# A nanobody on the Cys21–Pro22 face of a TusA-related sulfurtransferase

## How the starting design sits

What is the target? It is a TusA-related sulfurtransferase from Aquificota, possibly one domain of a longer protein.

Target sequence: MAENLENINPDIVHDATGTYCPIPITELAKVVKQAKTGQIIELQADDEGAIQDVPAWCETTGNEYLGYIDEDGLLRFFVRKTQE

What binds it? A nanobody of 114 residues, numbered sequentially along the chain rather than by an antibody scheme.

Starting design: DVQLQESGGGLVQAGGSLRLSCAASGSTSGIFMRGWWRQAPGKEREFVARIFTNGNTYLADSVKGRFTISIDSAENTLALQMNRLKPEDTAVYYCFAVDDGGYWGQGTQVTVSS

This is the structural model for those sequences.
Amino acid sequence: MAENLENINPDIVHDATGTYCPIPITELAKVVKQAKTGQIIELQADDEGAIQDVPAWCETTGNEYLGYIDEDGLLRFFVRKTQE
Amino acid sequence: DVQLQESGGGLVQAGGSLRLSCAASGSTSGIFMRGWWRQAPGKEREFVARIFTNGNTYLADSVKGRFTISIDSAENTLALQMNRLKPEDTAVYYCFAVDDGGYWGQGTQVTVSS
């Protein structure tokens, strides 16, 4: 079973709210590029398309998708950098 | 870096079809997602469709079942097949591509007459 997302302490929190496809994903890619391997990134977005895009990005790039939390339209996506 | 050029726009009667193309050139090996969005006069930009390099696609509810997105890998060309067009599909259509940055084309006009 995946970890309880509410107990995750992300290493990096990035705010992409107020943007729409493809911007949340370009922002995620930039943040993950700067992160160290093993770090957890919380990407915040309010574009519902990100629900499909974030896991697809992780699958394509080989990074680990941990899931997301929906807090009244604030989407908090959790990604672990597994690529160097 | 990456250059995108749309084509295939035009005037079509309601119920008709158009196929948009977006040719990519430059440093394209890092692109993992491409797609389309549109903007009608006086309206906000609207997401239309996207496709990832692994083949996964997503289309907006307003065009689902009518539009198909694809990549022609031999031509490095993104396509949008638009069927059963409606007047509300009238807009400038922009392609986009994503690596660790974002790239947009200049847009192509699609006009659907009733």

Where do they meet? The binder covers a target loop, Tyr20 to Pro22, and the helices beside it. From CDR1, Phe32 lies against the target's Ile25, Trp57 and Thr60, while Met33 covers Cys21 and Pro22. From CDR2, Arg50 forms a salt bridge with Asp53 and hydrogen bonds to the backbone of Gly49; Phe52 rests on Asp53 and Ala56, and Tyr58 on Gln52. From CDR3, Phe96 and Val98 press on Pro22, helped by the framework's Trp104, while framework Phe47 meets Cys21.

How is each mutant judged? By computation alone: a structure prediction model's view of the interface, not a laboratory assay, supplies both the structures and the outcomes. Each mutant is compared with the parent, the best design so far.

## The CDR2 tip and the CDR1 methionine

Does Thr53→Ser strengthen the binding of the binder to the target?

No, predicted binding stays about the same, and the parent is kept. Thr53 has no steady target contact, and Ser53 only grazes the target's Thr60. Both side chains are small and carry a hydroxyl, so little probably changes.

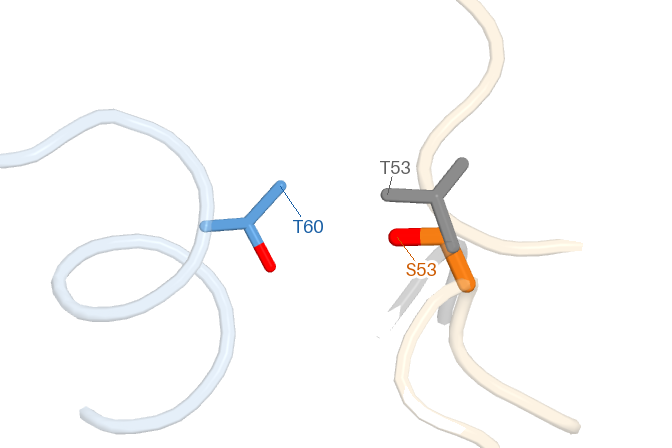
Close-up of Thr53→Ser near the target's Thr60, with the old side chain gray, the new one orange and target residues blue. Each close-up shows one of several predicted models, with close polar atoms joined by dashes; the description keeps to bonds found in a majority of the models.

Could Met33→Lys/Asn56→Glu cost the binder some of its grip on the target?

Yes, the predicted grip loosens, and the parent stays. Met33 covers the target's Cys21 and Pro22, whereas Asn56 has no steady contact. The model cannot place either new side chain dependably. A charged lysine probably suits the nonpolar surface at Pro22 less well than methionine, but the pair leaves each share unknown.

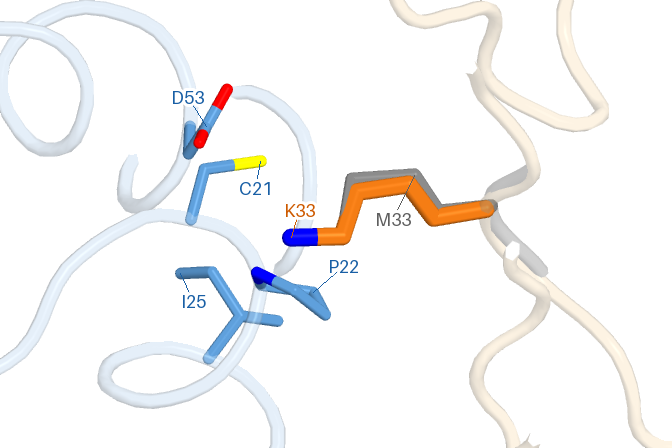
Close-up of Met33→Lys, laid onto the parent's pose, with the target's Cys21, Pro22, Ile25 and Asp53.

Can I order Asn54→Leu without worrying about losing binding?

Yes, binding is predicted to hold steady, though the parent is not replaced. Asn54 has no steady contact; Leu54 settles on the target's Thr60. That partner is small and partly polar, which may be why a greasy side chain gains little.

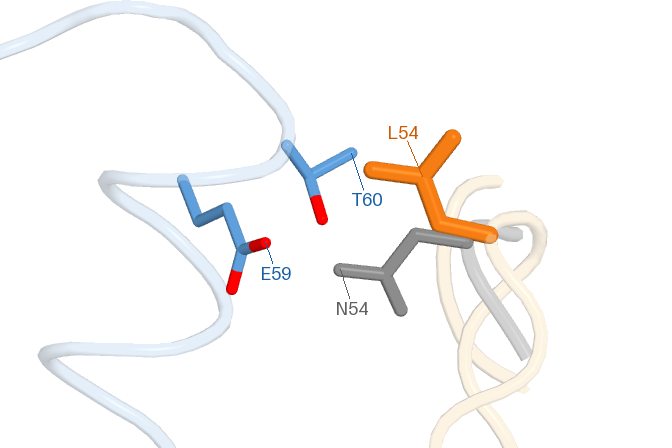
Close-up of Asn54→Leu with the target's Glu59 and Thr60.

## CDR3 beside Pro22

Would one anticipate the Gly102→Leu variant to bind the target less well than the parent?

No; better binding is predicted, and this mutant becomes the parent. Gly102 only brushes the target's Thr26, while Leu102 rests against Pro22. Phe32 also gains Ala29, and Asn54 a hydrogen bond to Thr60. In exchange, Arg50 loses its hydrogen bond to Gly49's backbone and Phe96 its contact with Cys21. The added nonpolar surface against proline likely helps.

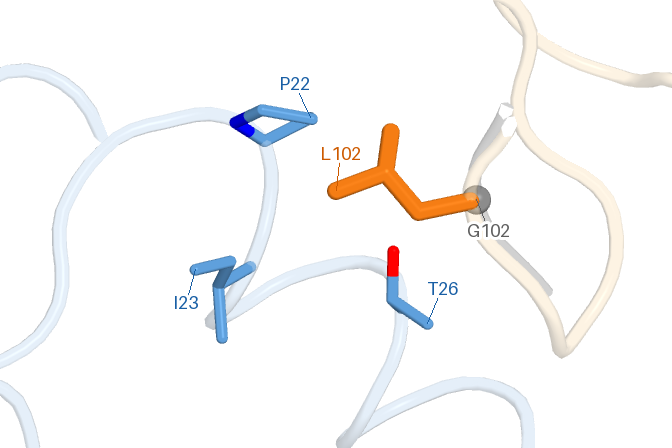
Close-up of Gly102→Leu with the target's Pro22, Ile23 and Thr26.

## CDR2 and CDR1 over the helices

What does Phe52→Leu do to the strength of the complex?

Nothing notable is predicted, so the parent stays. Phe52 lies on the target's Ala56, Trp57 and Thr60; Leu52 merely skims Gln52, Asp53 and Ala56. Phe32 moves from Ala29 onto Ala56 and Thr60, and Met33 regains Cys21, while Tyr58 loses Gln52. These gains may offset the smaller side chain's losses.

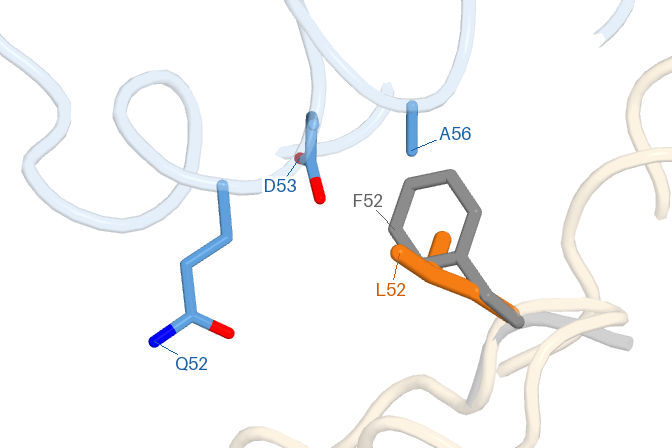
Close-up of Phe52→Leu, with the parent laid onto the new pose, and the target's Gln52, Asp53 and Ala56.

Does Phe32→Leu/Arg50→Tyr strengthen the binding of the binder to the target?

No, binding is predicted to get weaker, and the parent stays. Phe32 touches the target's Ile25, Ala29 and Trp57; Leu32 reaches only Thr60. Arg50's salt bridge with Asp53 gives way to a hydrogen bond from Tyr50, which also rests on Cys21. Losing the positive charge opposite Asp53 may hurt, but the two substitutions are not separated.

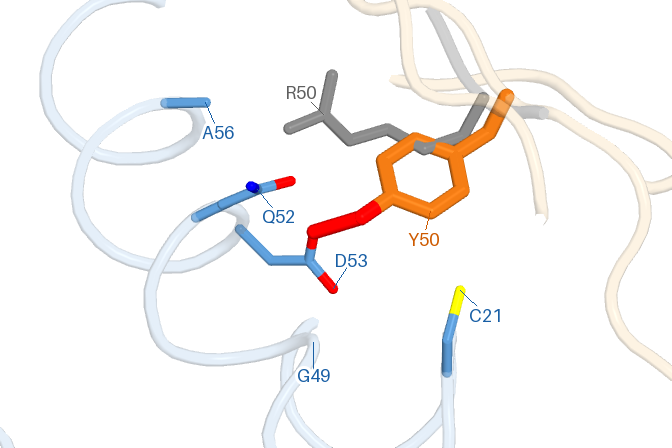
Close-up of Arg50→Tyr with the target's Cys21, Gly49, Gln52, Asp53 and Ala56.

## The charged contacts of CDR2 and CDR3

Could Arg50→Lys/Asp100→Glu cost the binder some of its grip on the target?

Yes, the grip is expected to loosen, and the parent stays. Lys50 keeps the salt bridge with the target's Asp53. Asp100, however, pairs with the target's Lys33, and Glu100 loses that bridge, skimming Ala29, Trp57 and Thr61 instead. Glutamate has the same charge but is longer, so it may fit less well here; the pairing keeps that uncertain.

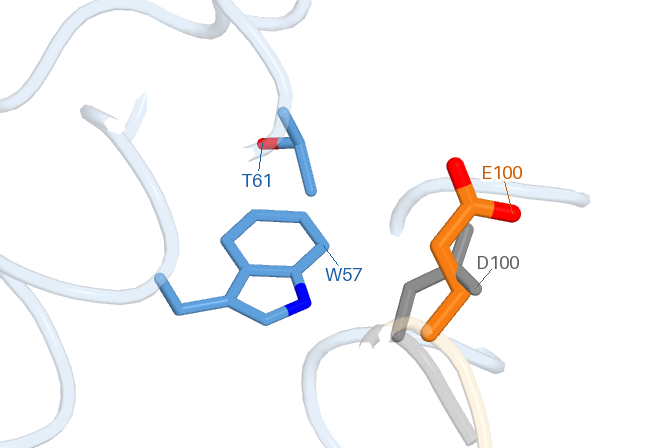
Close-up of Asp100→Glu, with the parent laid onto the new pose, and the target's Trp57 and Thr61.

Can I order Phe52→Tyr/Asp99→Tyr without worrying about losing binding?

No, binding is predicted to drop, and the parent stays. The whole pose shifts. Phe52 leaves the target's Ala56, Trp57 and Thr60, and Tyr52 turns to Asp53, with a hydrogen bond. Asp99 had grazed Ala29; Tyr99 holds nothing steadily. Tyrosine's polar hydroxyl may suit the nonpolar patch poorly, though either substitution could be responsible.

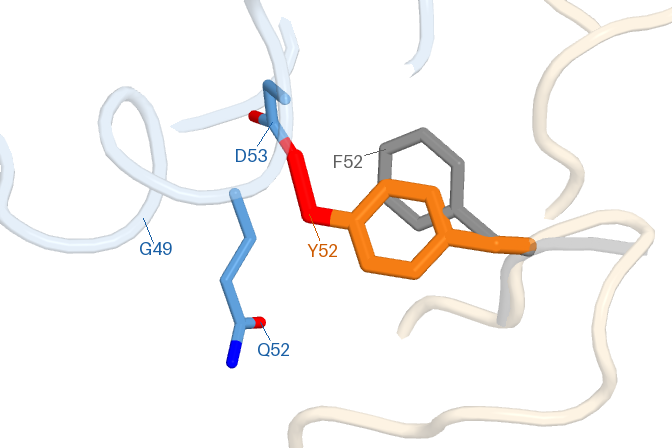
Close-up of Phe52→Tyr, with the parent laid onto the new pose, and the target's Gly49, Gln52 and Asp53.

Would one anticipate the Arg34→Met/Gly101→Asp variant to bind the target less well than the parent?

No, comparable binding is predicted, and the parent stays. Neither Arg34 nor Met34 has a steady contact. Gly101 skims the target's Thr26, while Asp101 forms a salt bridge with Lys30. The contacts do not show why this new bridge brings no gain.

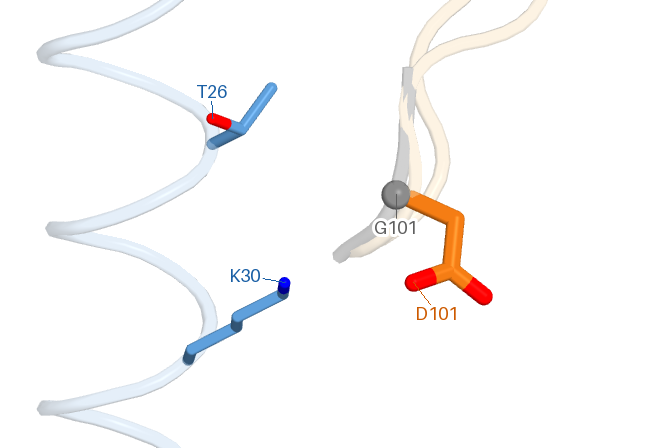
Close-up of Gly101→Asp with the target's Thr26 and Lys30.

What does Phe52→Tyr/Asp99→Asn do to the strength of the complex?

It is predicted to weaken it, and the parent stays. Tyr52 again hydrogen bonds to the target's Asp53, this time also lying on Gln52 and Ala56, but Trp57 and Thr60 are lost. Asn99 grazes Ala29 just as Asp99 does. Tyr52 is common to both weaker mutants, so its polar hydroxyl is a reasonable suspect, not a proven one.

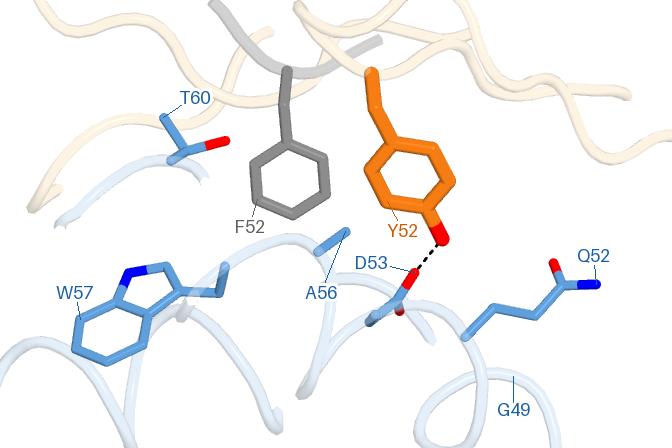
Close-up of Phe52→Tyr with the target's Gly49, Gln52, Asp53, Ala56, Trp57 and Thr60.

## The CDR3 aromatic and aspartate

Does Phe96→His strengthen the binding of the binder to the target?

No, binding is predicted to get far weaker, and the parent stays. Phe96 presses on the target's Pro22; the model finds no dependable placement for His96. Histidine's more polar ring probably suits the proline less well. As a single substitution, this change carries the whole predicted loss.

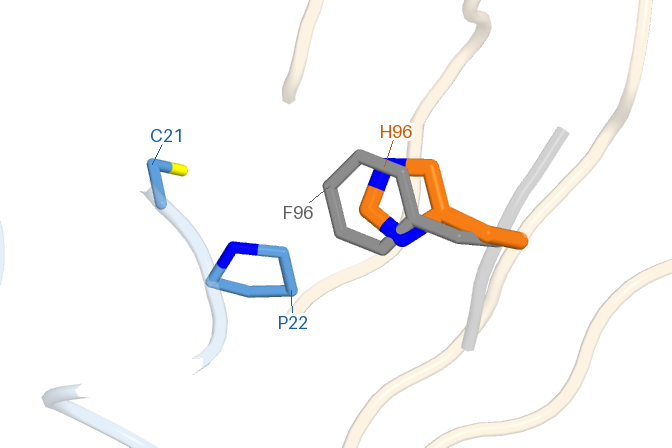
Close-up of Phe96→His with the target's Cys21 and Pro22.

Could Asp100→Arg cost the binder some of its grip on the target?

Yes, the modelled grip loosens, and the parent stays. Asp100's salt bridge with the target's Lys33 disappears, and Arg100 finds no steady partner. The likely reason is charge: arginine and lysine are both positive and repel each other.

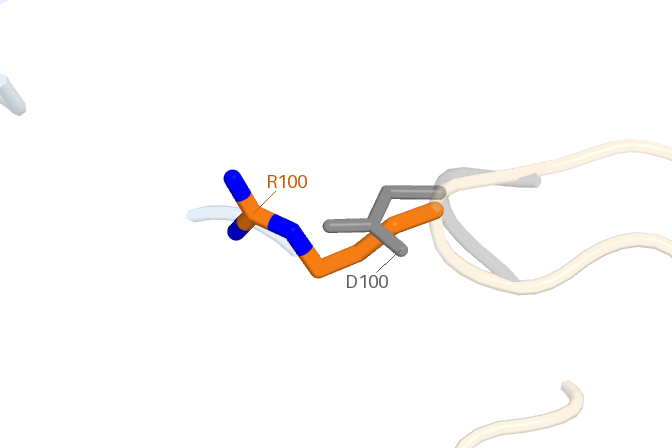
Close-up of Asp100→Arg, with the parent laid onto the new pose and no target residue close enough to be drawn.

## CDR2 at positions 52 and 58

Can I order Phe52→Leu/Tyr58→Arg without worrying about losing binding?

Yes, binding is predicted to improve, and this mutant becomes the parent. Tyr58 rests on the target's Gln52. Arg58 instead lies on Tyr20 and Gly49, hydrogen bonds to Tyr20 and forms a salt bridge with Asp47. Leu52 makes only light contacts, and Phe52→Leu alone made no notable difference, so Arg58's charge probably contributes, alone or in combination.

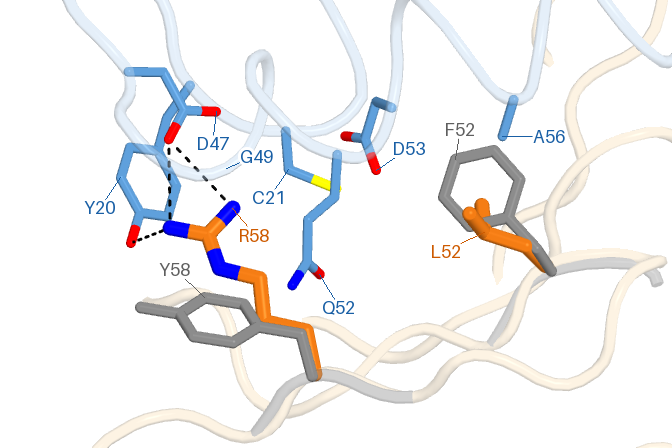
Close-up of Phe52→Leu/Tyr58→Arg, with the parent laid onto the new pose, and the target's Tyr20, Cys21, Asp47, Gly49, Gln52, Asp53 and Ala56.

## CDR2 and CDR3 around the Cys21 loop

Would one anticipate the Arg50→Lys/Phe96→Leu variant to bind the target less well than the parent?

Yes, far weaker binding is predicted, and the parent stays. Lys50 keeps the salt bridge with the target's Asp53 but loses Cys21. Leu96 still rests on Pro22. Nearby, Met33 leaves Pro22, and Trp37 loses Tyr20 and its hydrogen bond to Cys21's backbone. Leucine's lack of an aromatic ring may matter, but the pair hides each contribution.

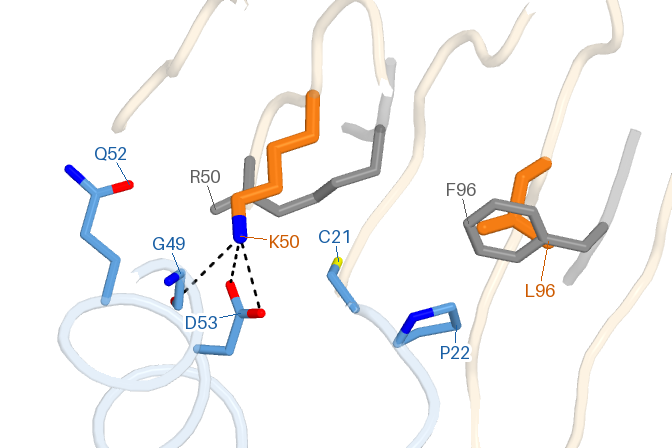
Close-up of Arg50→Lys/Phe96→Leu with the target's Cys21, Pro22, Gly49, Gln52 and Asp53.

## CDR1 and CDR2 near Thr60

What does Phe32→Lys/Thr53→Asn do to the strength of the complex?

It is predicted to strengthen it, and this mutant becomes the parent. Phe32 covers the target's Ile25, Ala56, Trp57 and Thr60, yet Lys32 rests only on Thr61. Asn53 grazes Thr60, as Thr53 does. Elsewhere, Met33 trades Cys21 and Asp53 for Ile25, Trp37 gains Pro22, and Arg45's backbone hydrogen bonds to Tyr20. The contacts do not clearly explain the gain or divide it between the substitutions.

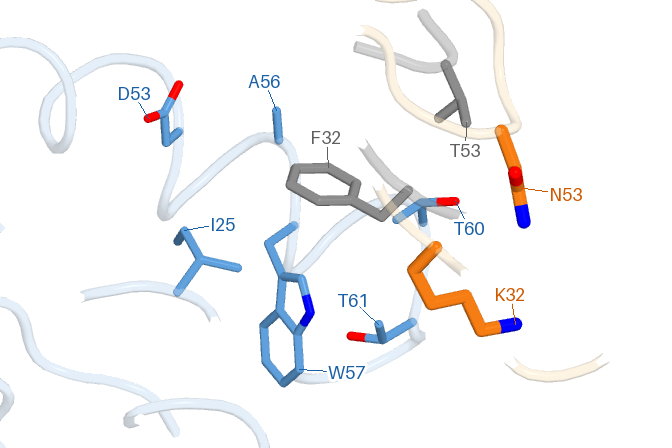
Close-up of Phe32→Lys/Thr53→Asn with the target's Ile25, Asp53, Ala56, Trp57, Thr60 and Thr61.

## The CDR2 arginine and the CDR3 cover

Does Arg58→Tyr strengthen the binding of the binder to the target?

No, binding is predicted to get far weaker, and the parent stays. In this parent, Arg58 lies on the target's Gly49 and Gln52 and forms a salt bridge with Asp53. Tyr58 cannot be placed dependably. Removing the positive charge beside an acidic residue is the likely cause.

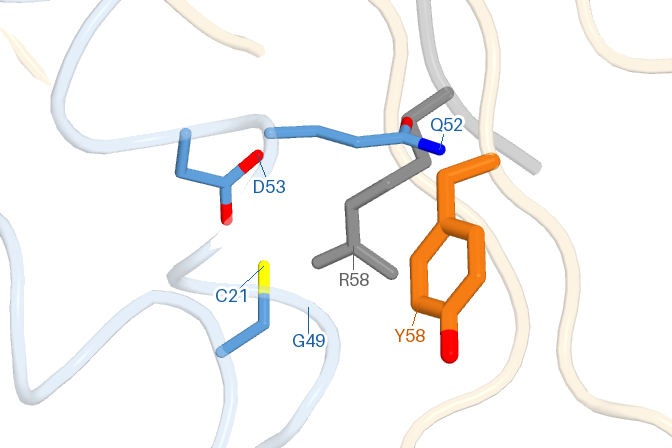
Close-up of Arg58→Tyr with the target's Cys21, Gly49, Gln52 and Asp53.

Could Phe96→Pro/Leu102→Thr cost the binder some of its grip on the target?

Yes, the predicted grip loosens greatly, and the parent stays. Phe96 and Leu102 both rest on the target's Pro22. Pro96 has no steady contact, and Thr102 only skims Pro22 and Thr26. Trp37 also loses Tyr20, and Arg50 loses Cys21. Less nonpolar cover over Pro22 probably hurts, though the shares are unknown.

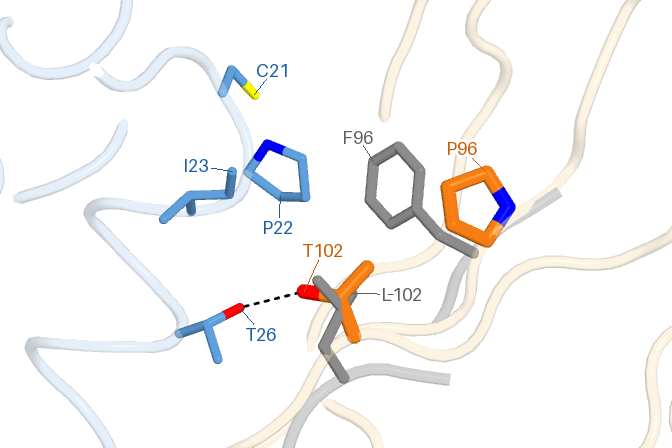
Close-up of Phe96→Pro/Leu102→Thr with the target's Cys21, Pro22, Ile23 and Thr26.

## The best design

Which design finishes best? The last parent, which carries Phe32→Lys, Phe52→Leu, Thr53→Asn, Tyr58→Arg and Gly102→Leu. Its binding is predicted to be far better than the starting design's, with a confidently modelled interface.

Final design: DVQLQESGGGLVQAGGSLRLSCAASGSTSGIKMRGWWRQAPGKEREFVARILNNGNTRLADSVKGRFTISIDSAENTLALQMNRLKPEDTAVYYCFAVDDGLYWGQGTQVTVSS

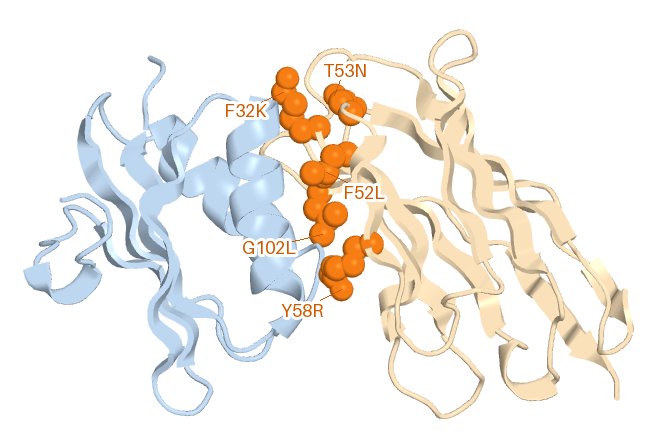
The whole final complex, target pale blue and binder pale orange, with the side chains that differ from the start as orange spheres.

## What this target wants from a binder

Which positions carry the interface? The predictions favor nonpolar cover over the target's Pro22: phenylalanine at 96 and leucine at 102. Histidine at 96 is strongly disfavored on its own; leucine and proline there also fare far worse, but only in pairs.

Where does charge help? Arginine at 58 is favored beside Asp53, and returning it to tyrosine is costly. Aspartate at 100 suits Lys33; arginine is disfavored, and glutamate is doubtful because it was tried only in a pair. Arginine at 50 looks worth keeping, since both pairs that replace it with lysine, and the one with tyrosine, do worse, though none isolates it.

Where is there freedom? Position 52 accepts leucine, while tyrosine appears in two weaker pairs. Positions 53 and 54 tolerate the single changes tried. Lysine at 32 is acceptable alongside Asn53, but its own effect is unknown.

What is best avoided? The predictions advise against polar replacements for Phe96, a positive charge facing Lys33, and the loss of Arg58. Replacing Met33 with lysine is also suspect, though it was tested only with a second substitution.